Target, a thioredoxin domain-containing protein from Aquificaceae (possibly one domain of a longer protein): MWEGFEELTDKDIYDRAISGDKPAVVIFIKPEDPENERWFSLFSRLQRLYGDKVNFFYMDTSKTTSYQDLGIFVFPTVLYFRDTMELDRHDYFPSEEEVERSIRRLLRL
Starting template, a nanobody (VHH) of 121 residues: QVQLVESGGRLVQTGGSLRLSCAASGDVSSIDLLGWFRQAPGKEREFVAAIRWNGDRTYYADSVAGRFTISRDNAKNTVALQMNSLKPEDTAIYYCAAKPADGYEIFFAYWGQGTQVTVSS

Structure prediction before any mutation:
């Protein structure tokens, strides 16, 4: 389902997303959640527009625990990282305008 | 910059109730989430419950939903965990933890020393 998105594990979320070389969008999911399809559809559109400047990831929370330390308790949830900072999050299904606004913050636009 | 002190842990019988308290001091205006984690001997620490410091939104692990209630008293800078219908599986050290709103502190960064809860059969 998450074509074009890289899967994160507990071992690599810090180095690849939080402190990565580009800003990152990370979607935290439960497998088999019907909501995943519309979240993927939305974020795929943004990945096509911004994927050369922003890395797009997902984390399967049935296989990981590190999301708990990030204060993520509702799924799906998306977090926006730049330079070890969380600049934004959505723990509800955001509008495309809201997502693009958060991505523009990551890019200092 | 935030200090957390838990209290209220003790021995209780199965089916009993217990209220834990966590007092926050220091730069408390910077807290985004305050919550409870627990660790049983030989097990990994696990999430229990959390509350938004500046709102009423609450979160619970599935294992405690319906039995535990988290609440906040901003006048005293405290968070409480009301634990009902306690089971032996709830036996653990309970830690209060805070996640700041500051983007540089992206994790639950502040932790108390823990308070022991023991549920006997």
């Amino acid at each position: 389902m998450w074509e074009g998105f890289e899967e994160l594990t507990d071992k690599d979320i810090y180095d690849r997303a939080i402190s990565g070389d580009k800003p990152a969008v990370v979607i935290f999911i439960k497998p088999e959640d019907p909501e995943n399809e519309r979240w993927f559809s939305l974020f795929s559109r943004l990945q096509r527009l911004y994927g050369d400047k922003v890395n797009f990831f997902y984390m399967d929370t049935s296989k990981t625990t590190s999301y708990q330390d990030l204060g993520i308790f509702v799924f799906p949830t998306v977090l926006y990282f730049r330079d070890t900072m969380e600049l934004d999050r959505h723990d509800y299904f955001p509008s495309e305008e809201e997502v693009e606004r958060s991505i523009r913050r990551l890019l200092r636009l | 910059q935030v200090q957390l002190v838990e209290s209220g842990g003790r021995l209780v019988q199965t089916g009993g109730s217990l209220r834990l308290s966590c007092a926050a001091s220091g730069d408390v205006s910077s807290i985004d989430l305050l919550g409870w984690f627990r660790q049983a001997p030989g097990k990994e620490r696990e999430f229990v419950a959390a509350i938004r410091w500046n709102g009423d939104r609450t979160y619970y692990a599935d294992s405690v939903a319906g039995r535990f209630t988290i609440s906040r008293d901003n006048a005293k800078n405290t968070v409480a965990l009301q634990m009902n219908s306690l089971k032996p599986e709830d036996t653990a050290i309970y830690y209060c933890a805070a996640k700041p709103a500051d983007g540089y502190e992206i994790f639950f960064a502040y932790w108390g020393q823990g308070t022991q809860v023991t549920v006997s059969s």

Structures and binding outcomes alike were computed, not measured. Residues were numbered sequentially along each chain.

The site on the target combined greasy and charged surface. Y14, I18, Q68, D69 and L70 lay in helices, F81, M85, E86 and R89 in strands, and K30, T65, G71, F73, V74, T84 and D91 in loops. The starting template had no confidently predicted placement on this surface, so its own contacts could not be described. Each variant below was compared with the template current at that point, and a variant that ranked higher became the next template.

**Variant 1: F107Y**

The mutation F107Y, in CDR3 of the binder, gave stronger predicted binding than the starting template, and Y107 was carried forward. In the new model Y107 lay against D69 and L70 of the target. With no reliable earlier pose, the old and new contacts could not be compared. A tyrosine offers both an aromatic ring and a polar hydroxyl, which plausibly suited a patch made of one acidic and one greasy residue.

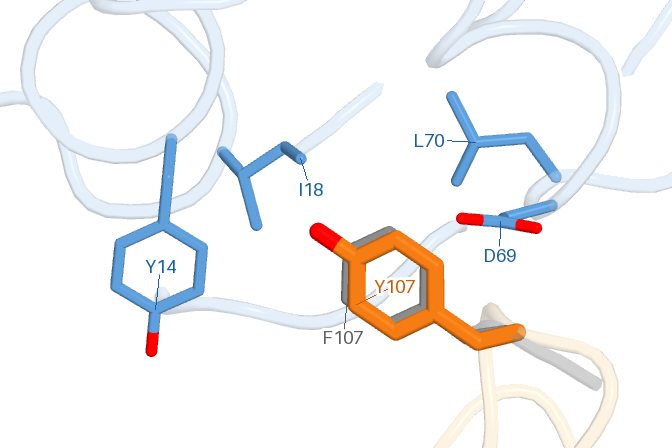
Close-up of F107Y, with the old side chain in gray, the new one in orange and target residues Y14, I18, D69 and L70 in blue. In every panel, a dashed line is a polar contact in that particular model; only those that persist from model to model count as bonds in the text.

**Variant 2: I106P**

I106P changed the CDR3 residue next to Y107, and its rank was about level with the template's, so I106 stayed. I106 had touched I18, L70, F81 and E86 of the target; P106 kept only L70 and F81. Elsewhere, binder K99 gained a salt bridge with E86, but binder D102 came near E86 and D88, which are also acidic. The backbone hydrogen bond from F47 to Q68 and the contact of Y104 with M85 were lost. These gains and losses may have roughly cancelled.

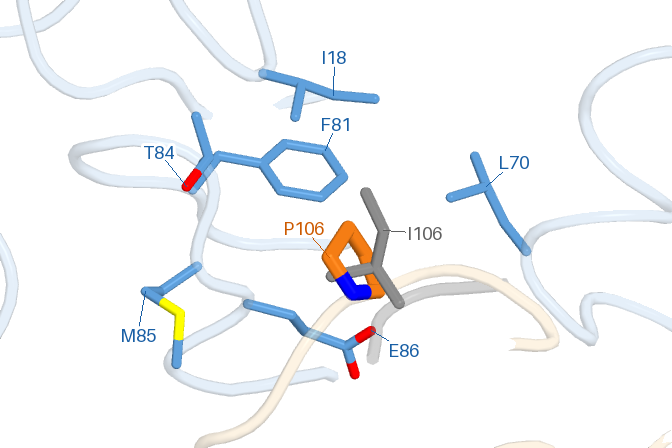
Close-up of I106P with target residues I18, L70, F81, T84, M85 and E86.

**Variant 3: L33F**

L33F, in CDR1, left predicted binding essentially unchanged, and L33 was retained. The leucine had rested on G71 of the target, whereas the phenylalanine sat against F73. One greasy contact had been exchanged for another, which may be why the larger aromatic side chain brought no predicted benefit.

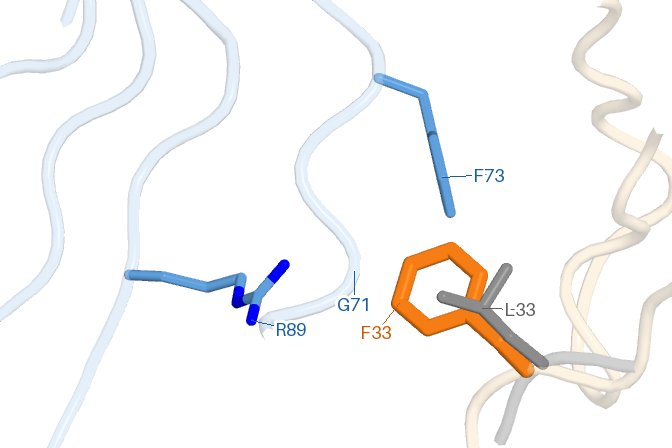
Close-up of L33F with target residues G71, F73 and R89.

**Variant 4: G103P**

With G103P, in CDR3, the variant ranked higher than the template, and P103 joined Y107 in the new one. The listed contact did not explain the gain: residue 103 formed a backbone-to-backbone hydrogen bond with target E86 both before and after. Proline is stiffer than glycine, so a steadier loop is a possible reason, though the contacts could not confirm it.

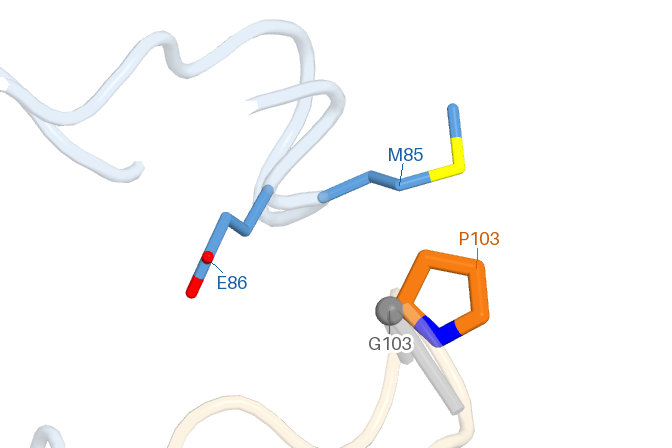
Close-up of G103P with target residues M85 and E86.

**Variant 5: Y59I**

Y59I, in CDR2, made predicted binding much weaker, and Y59 was kept. In the template, Y59 had lain against F73 and V74 of the target. With isoleucine, the complex no longer had a confidently predicted pose, so no replacement contacts could be read. Isoleucine is greasy but lacks an aromatic ring, and the loss of that ring beside F73 was a likely contributor.

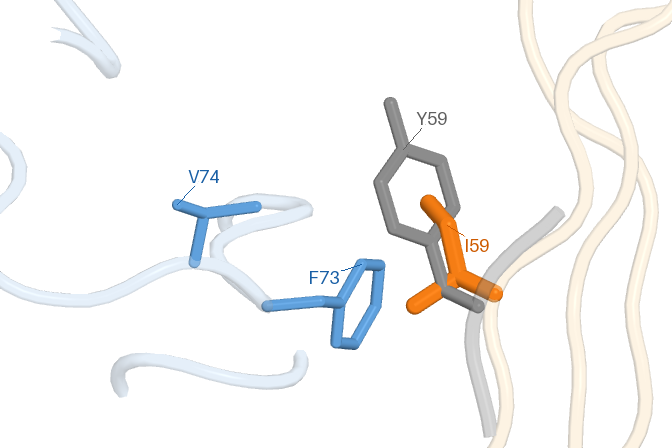
Close-up of Y59I with target residues F73 and V74.

**Variant 6: I106V**

I106V, in CDR3, ranked higher, and V106 entered the template alongside P103 and Y107. I106 had met I18, L70 and E86 of the target. V106 held all three and added F81, while the neighbouring Y107 gained contact with I18. Valine is slightly smaller than isoleucine but just as greasy, so it may simply have fitted this mostly hydrophobic patch better.

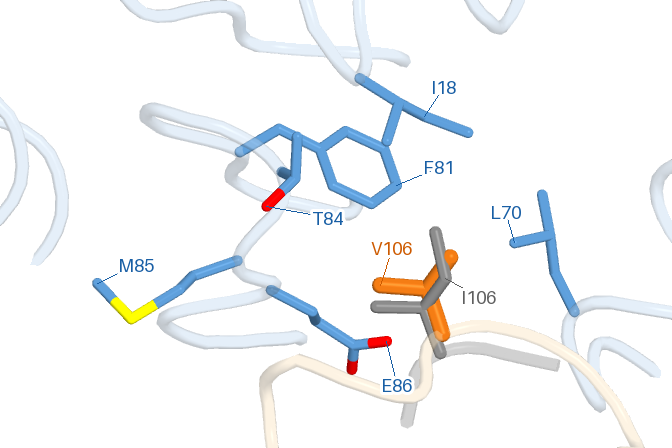
Close-up of I106V with target residues I18, L70, F81, T84, M85 and E86.

**Variant 7: R57V and P100L**

The pair R57V, in CDR2, and P100L, in CDR3, produced no clear change in predicted binding, and neither mutation was adopted. R57 had formed a salt bridge with D91 of the target, which uncharged V57 could not make. Position 100 had no steady target contact with either residue. Binder L33 also picked up a contact with F73. The salt bridge therefore appeared to add little, although the pairing left the separate effects unresolved.

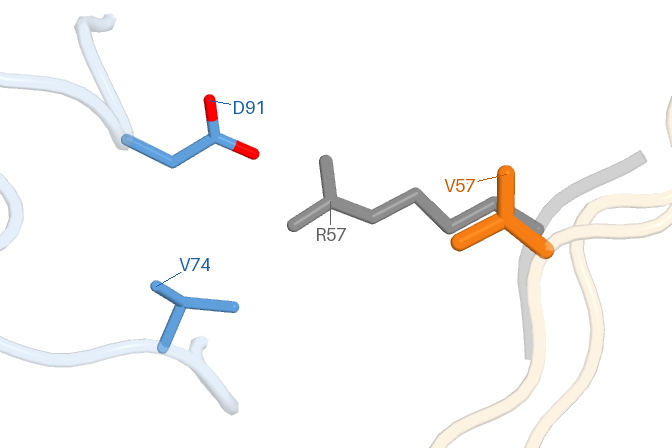
Close-up of R57V with target residues V74 and D91.

**Variant 8: Y59R and Y107Q**

Y59R, in CDR2, and Y107Q, in CDR3, together ranked far lower than the template, which was left as it was. Y59 had lain against F73 and V74, and Y107 against Y14, I18, D69 and L70 of the target. The double variant had no confidently predicted pose, so neither new side chain could be assigned contacts. Both mutations replaced an aromatic ring with a polar or charged chain, a poor match for the greasy parts of these patches, but the damage could not be divided between them.

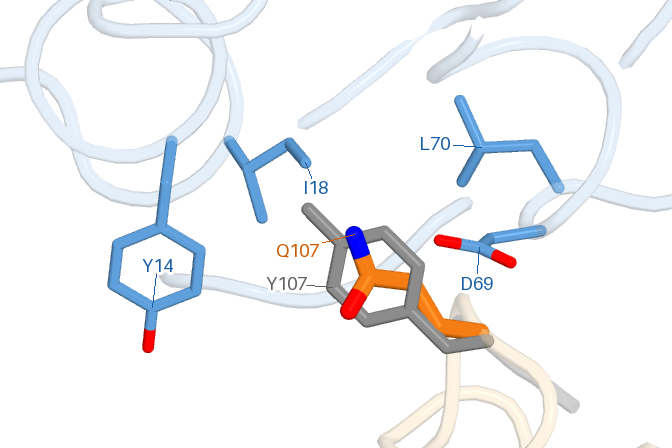
Close-up of Y107Q with target residues Y14, I18, D69 and L70.

**Variant 9: F108Y**

F108Y, in CDR3, caused a large drop in predicted binding, and F108 remained. Before the change, F108 had touched D69 and F73 of the target and formed a backbone-to-backbone hydrogen bond with D69. Y108 kept that bond and the contact with D69 but lost F73, even as binder L33 gained it. The added hydroxyl may have been unwelcome in a greasy setting, though so small a change in contacts did not fully account for so large a drop.

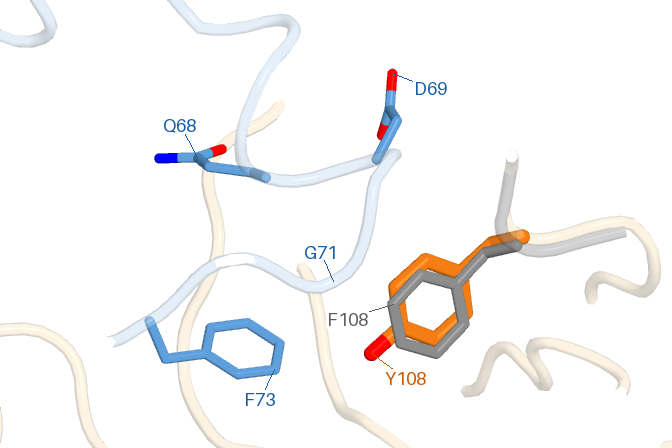
Close-up of F108Y with target residues Q68, D69, G71 and F73.

**Variant 10: V28T**

V28T, in CDR1, ranked level with the template, and V28 was left in place. Neither the valine nor the threonine had a steady contact with the target. Exchanging a greasy side chain for a polar one of similar size would be expected to matter little to binding at a position away from the interface.

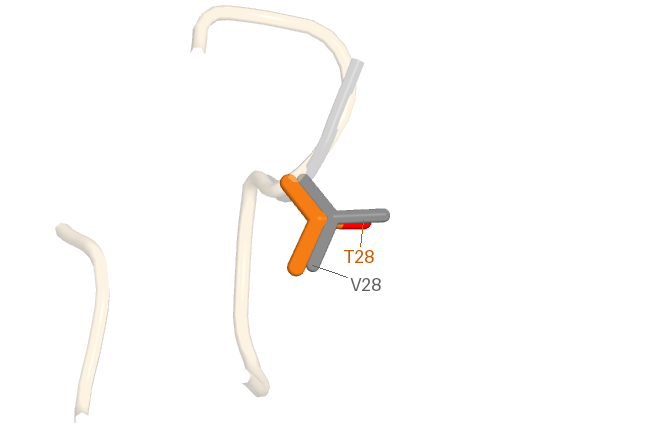
Close-up of V28T, with no target residue close enough to be drawn.

**Variant 11: Y107M**

Y107M, in CDR3, weakened predicted binding, and the tyrosine was kept. Y107 had reached Y14, I18, D69 and L70 of the target, while M107 met only D69 and L70. A new salt bridge between binder D62 and target K30 did not make up the difference. Methionine is greasy and flexible but has no ring, which may explain the lost contact with the two helix residues Y14 and I18.

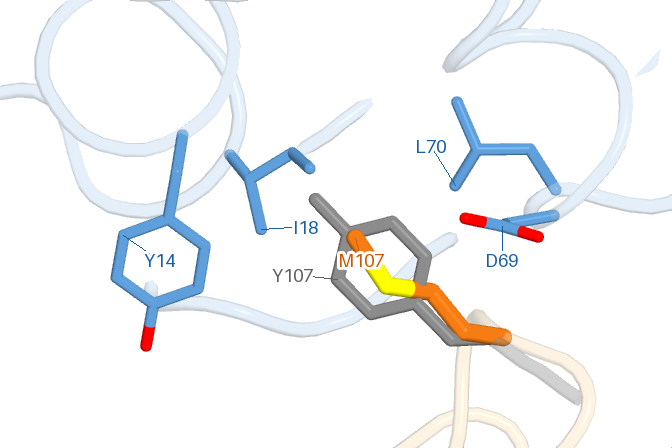
Close-up of Y107M with target residues Y14, I18, D69 and L70.

**Variant 12: G55D and Y104S**

G55D, in CDR2, and Y104S, in CDR3, together ranked higher, and both entered the template beside P103, V106 and Y107. Position 55 had no steady target contact before or after. Y104 had lain against M85, whereas S104 made only marginal contact with T84 and M85. The contacts thus gave no reason for the gain, and since the mutations arrived together, neither could be credited.

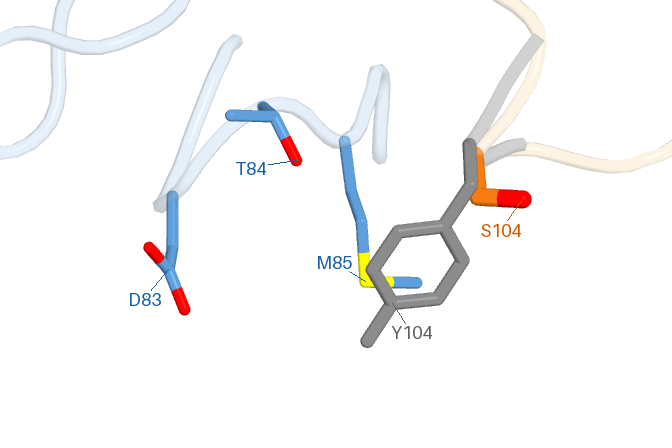
Close-up of Y104S with target residues D83, T84 and M85.

**Variant 13: Y107F**

Y107F, which restored the original CDR3 residue in the current template, left the rank about the same, so Y107 stayed. Both side chains touched Y14, I18, D69 and L70 of the target. The ring, common to both, seemed to matter more here than the hydroxyl. The benefit seen when F107Y was made in the starting template may have depended on that earlier context.

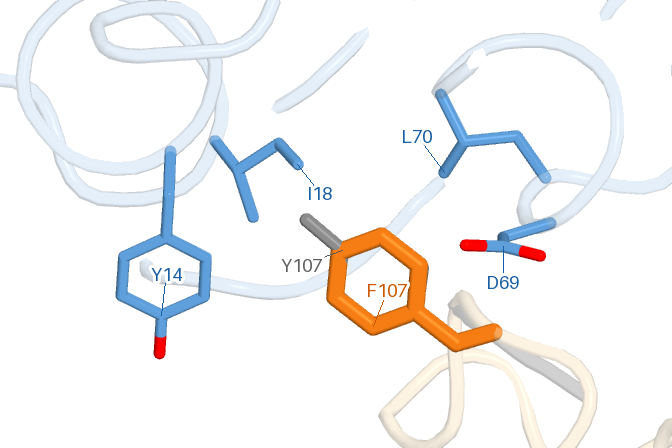
Close-up of Y107F with target residues Y14, I18, D69 and L70.

**Variant 14: R57V and Y107F**

R57V, in CDR2, combined with Y107F, in CDR3, was again on a par with the template, which did not change. V57 lost the salt bridge that R57 had made with D91 of the target, while F107 preserved all four contacts of Y107. The pair suggested that neither the charge at 57 nor the hydroxyl at 107 was essential to predicted binding.

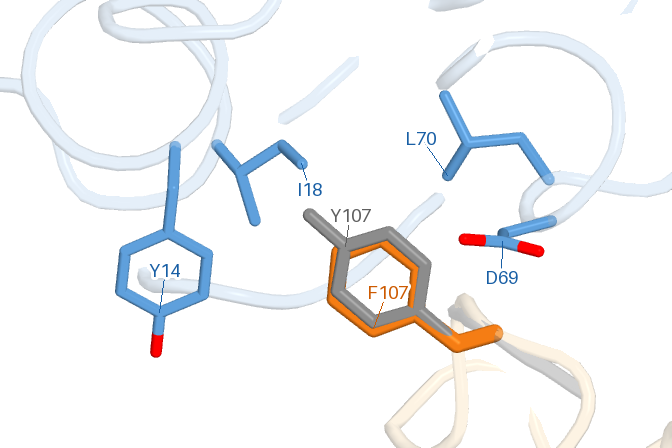
Close-up of Y107F, made together with R57V, with target residues Y14, I18, D69 and L70.

**Variant 15: Y59A**

Y59A, in CDR2, gave weaker predicted binding, and Y59 was retained. The tyrosine had covered F73 and V74 of the target; the alanine still touched F73 but no longer reached V74. Alanine has neither the size nor the aromatic ring of tyrosine, and the lost coverage probably contributed to the lower rank.

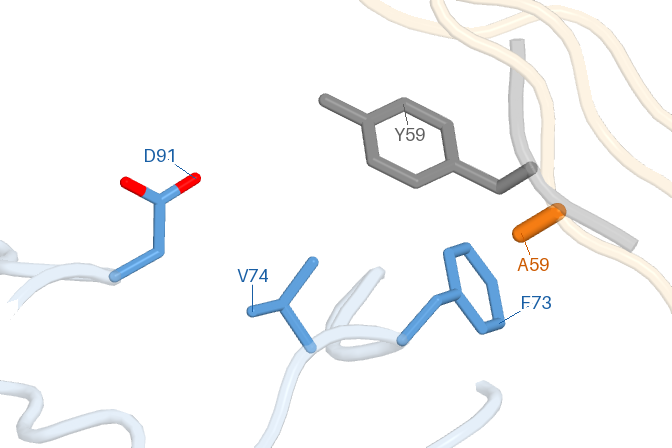
Close-up of Y59A with target residues F73, V74 and D91.

**Variant 16: P100L**

P100L, in CDR3, made no appreciable difference to predicted binding, and P100 was kept. Neither proline nor leucine had a steady contact with the target. A larger greasy side chain had nothing to gain where it met no target surface.

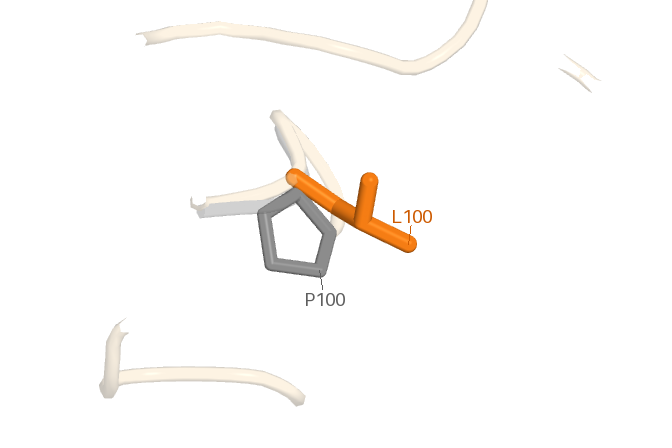
Close-up of P100L, with no target residue close enough to be drawn.

**Variant 17: S104A**

S104A, in CDR3, ranked about equal to the template, so S104 remained. Serine and alanine both made only slight contact with T84 and M85 of the target. Removing the serine hydroxyl cost nothing noticeable, which suggests that it took no important part in predicted binding.

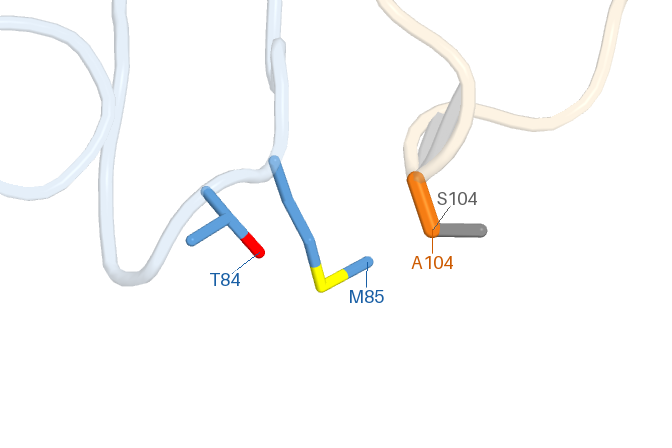
Close-up of S104A with target residues T84 and M85.

**The final template**

The best design was the template carrying G55D, G103P, Y104S, I106V and F107Y. It ranked far higher than the starting sequence in predicted binding, and its pose was predicted with confidence.

Final template: QVQLVESGGRLVQTGGSLRLSCAASGDVSSIDLLGWFRQAPGKEREFVAAIRWNDDRTYYADSVAGRFTISRDNAKNTVALQMNSLKPEDTAIYYCAAKPADPSEVYFAYWGQGTQVTVSS

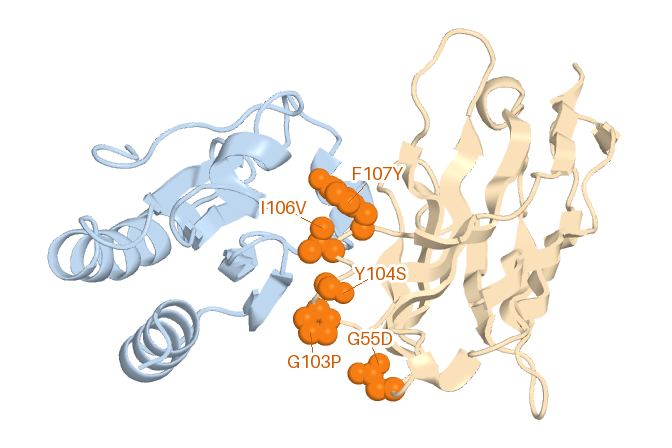
The whole final complex, with the target in pale blue, the binder in pale orange and the side chains that differ from the start as orange spheres.

**What this target wanted from a binder**

The predictions favored a greasy, largely aromatic CDR3 tip, supported by an aromatic residue in CDR2. Position 107 needed an aromatic ring against Y14, I18, D69 and L70: tyrosine and phenylalanine ranked alike in the later template, and methionine ranked lower. Position 59 favored tyrosine over F73 and V74, since both isoleucine and alanine weakened predicted binding. Glutamine at 107 and arginine at 59 failed together, so their separate costs remain unknown.

Position 108 favored phenylalanine, and even the closely related tyrosine was best avoided. Position 106 favored a compact, greasy valine among I18, L70, F81, M85 and E86. Proline there ranked level with isoleucine, but in an earlier template. At 103, proline was preferred to glycine, for reasons the contacts left open.

Other positions were more tolerant. The salt bridge from R57 to D91 seemed dispensable, although R57V was only ever tried alongside another mutation. Positions 28 and 100 lay away from the target, and their mutations changed little. Serine and alanine were equivalent at 104, while the gain from G55D with Y104S remained shared.

The framework also took part in the final model: R45 formed a salt bridge with D69, E44 a hydrogen bond with T65, and F47 a backbone hydrogen bond to Q68. None of these was tested by mutation. Nor were R52 and K99, which sat near the target's R89, where like charges would be expected to repel.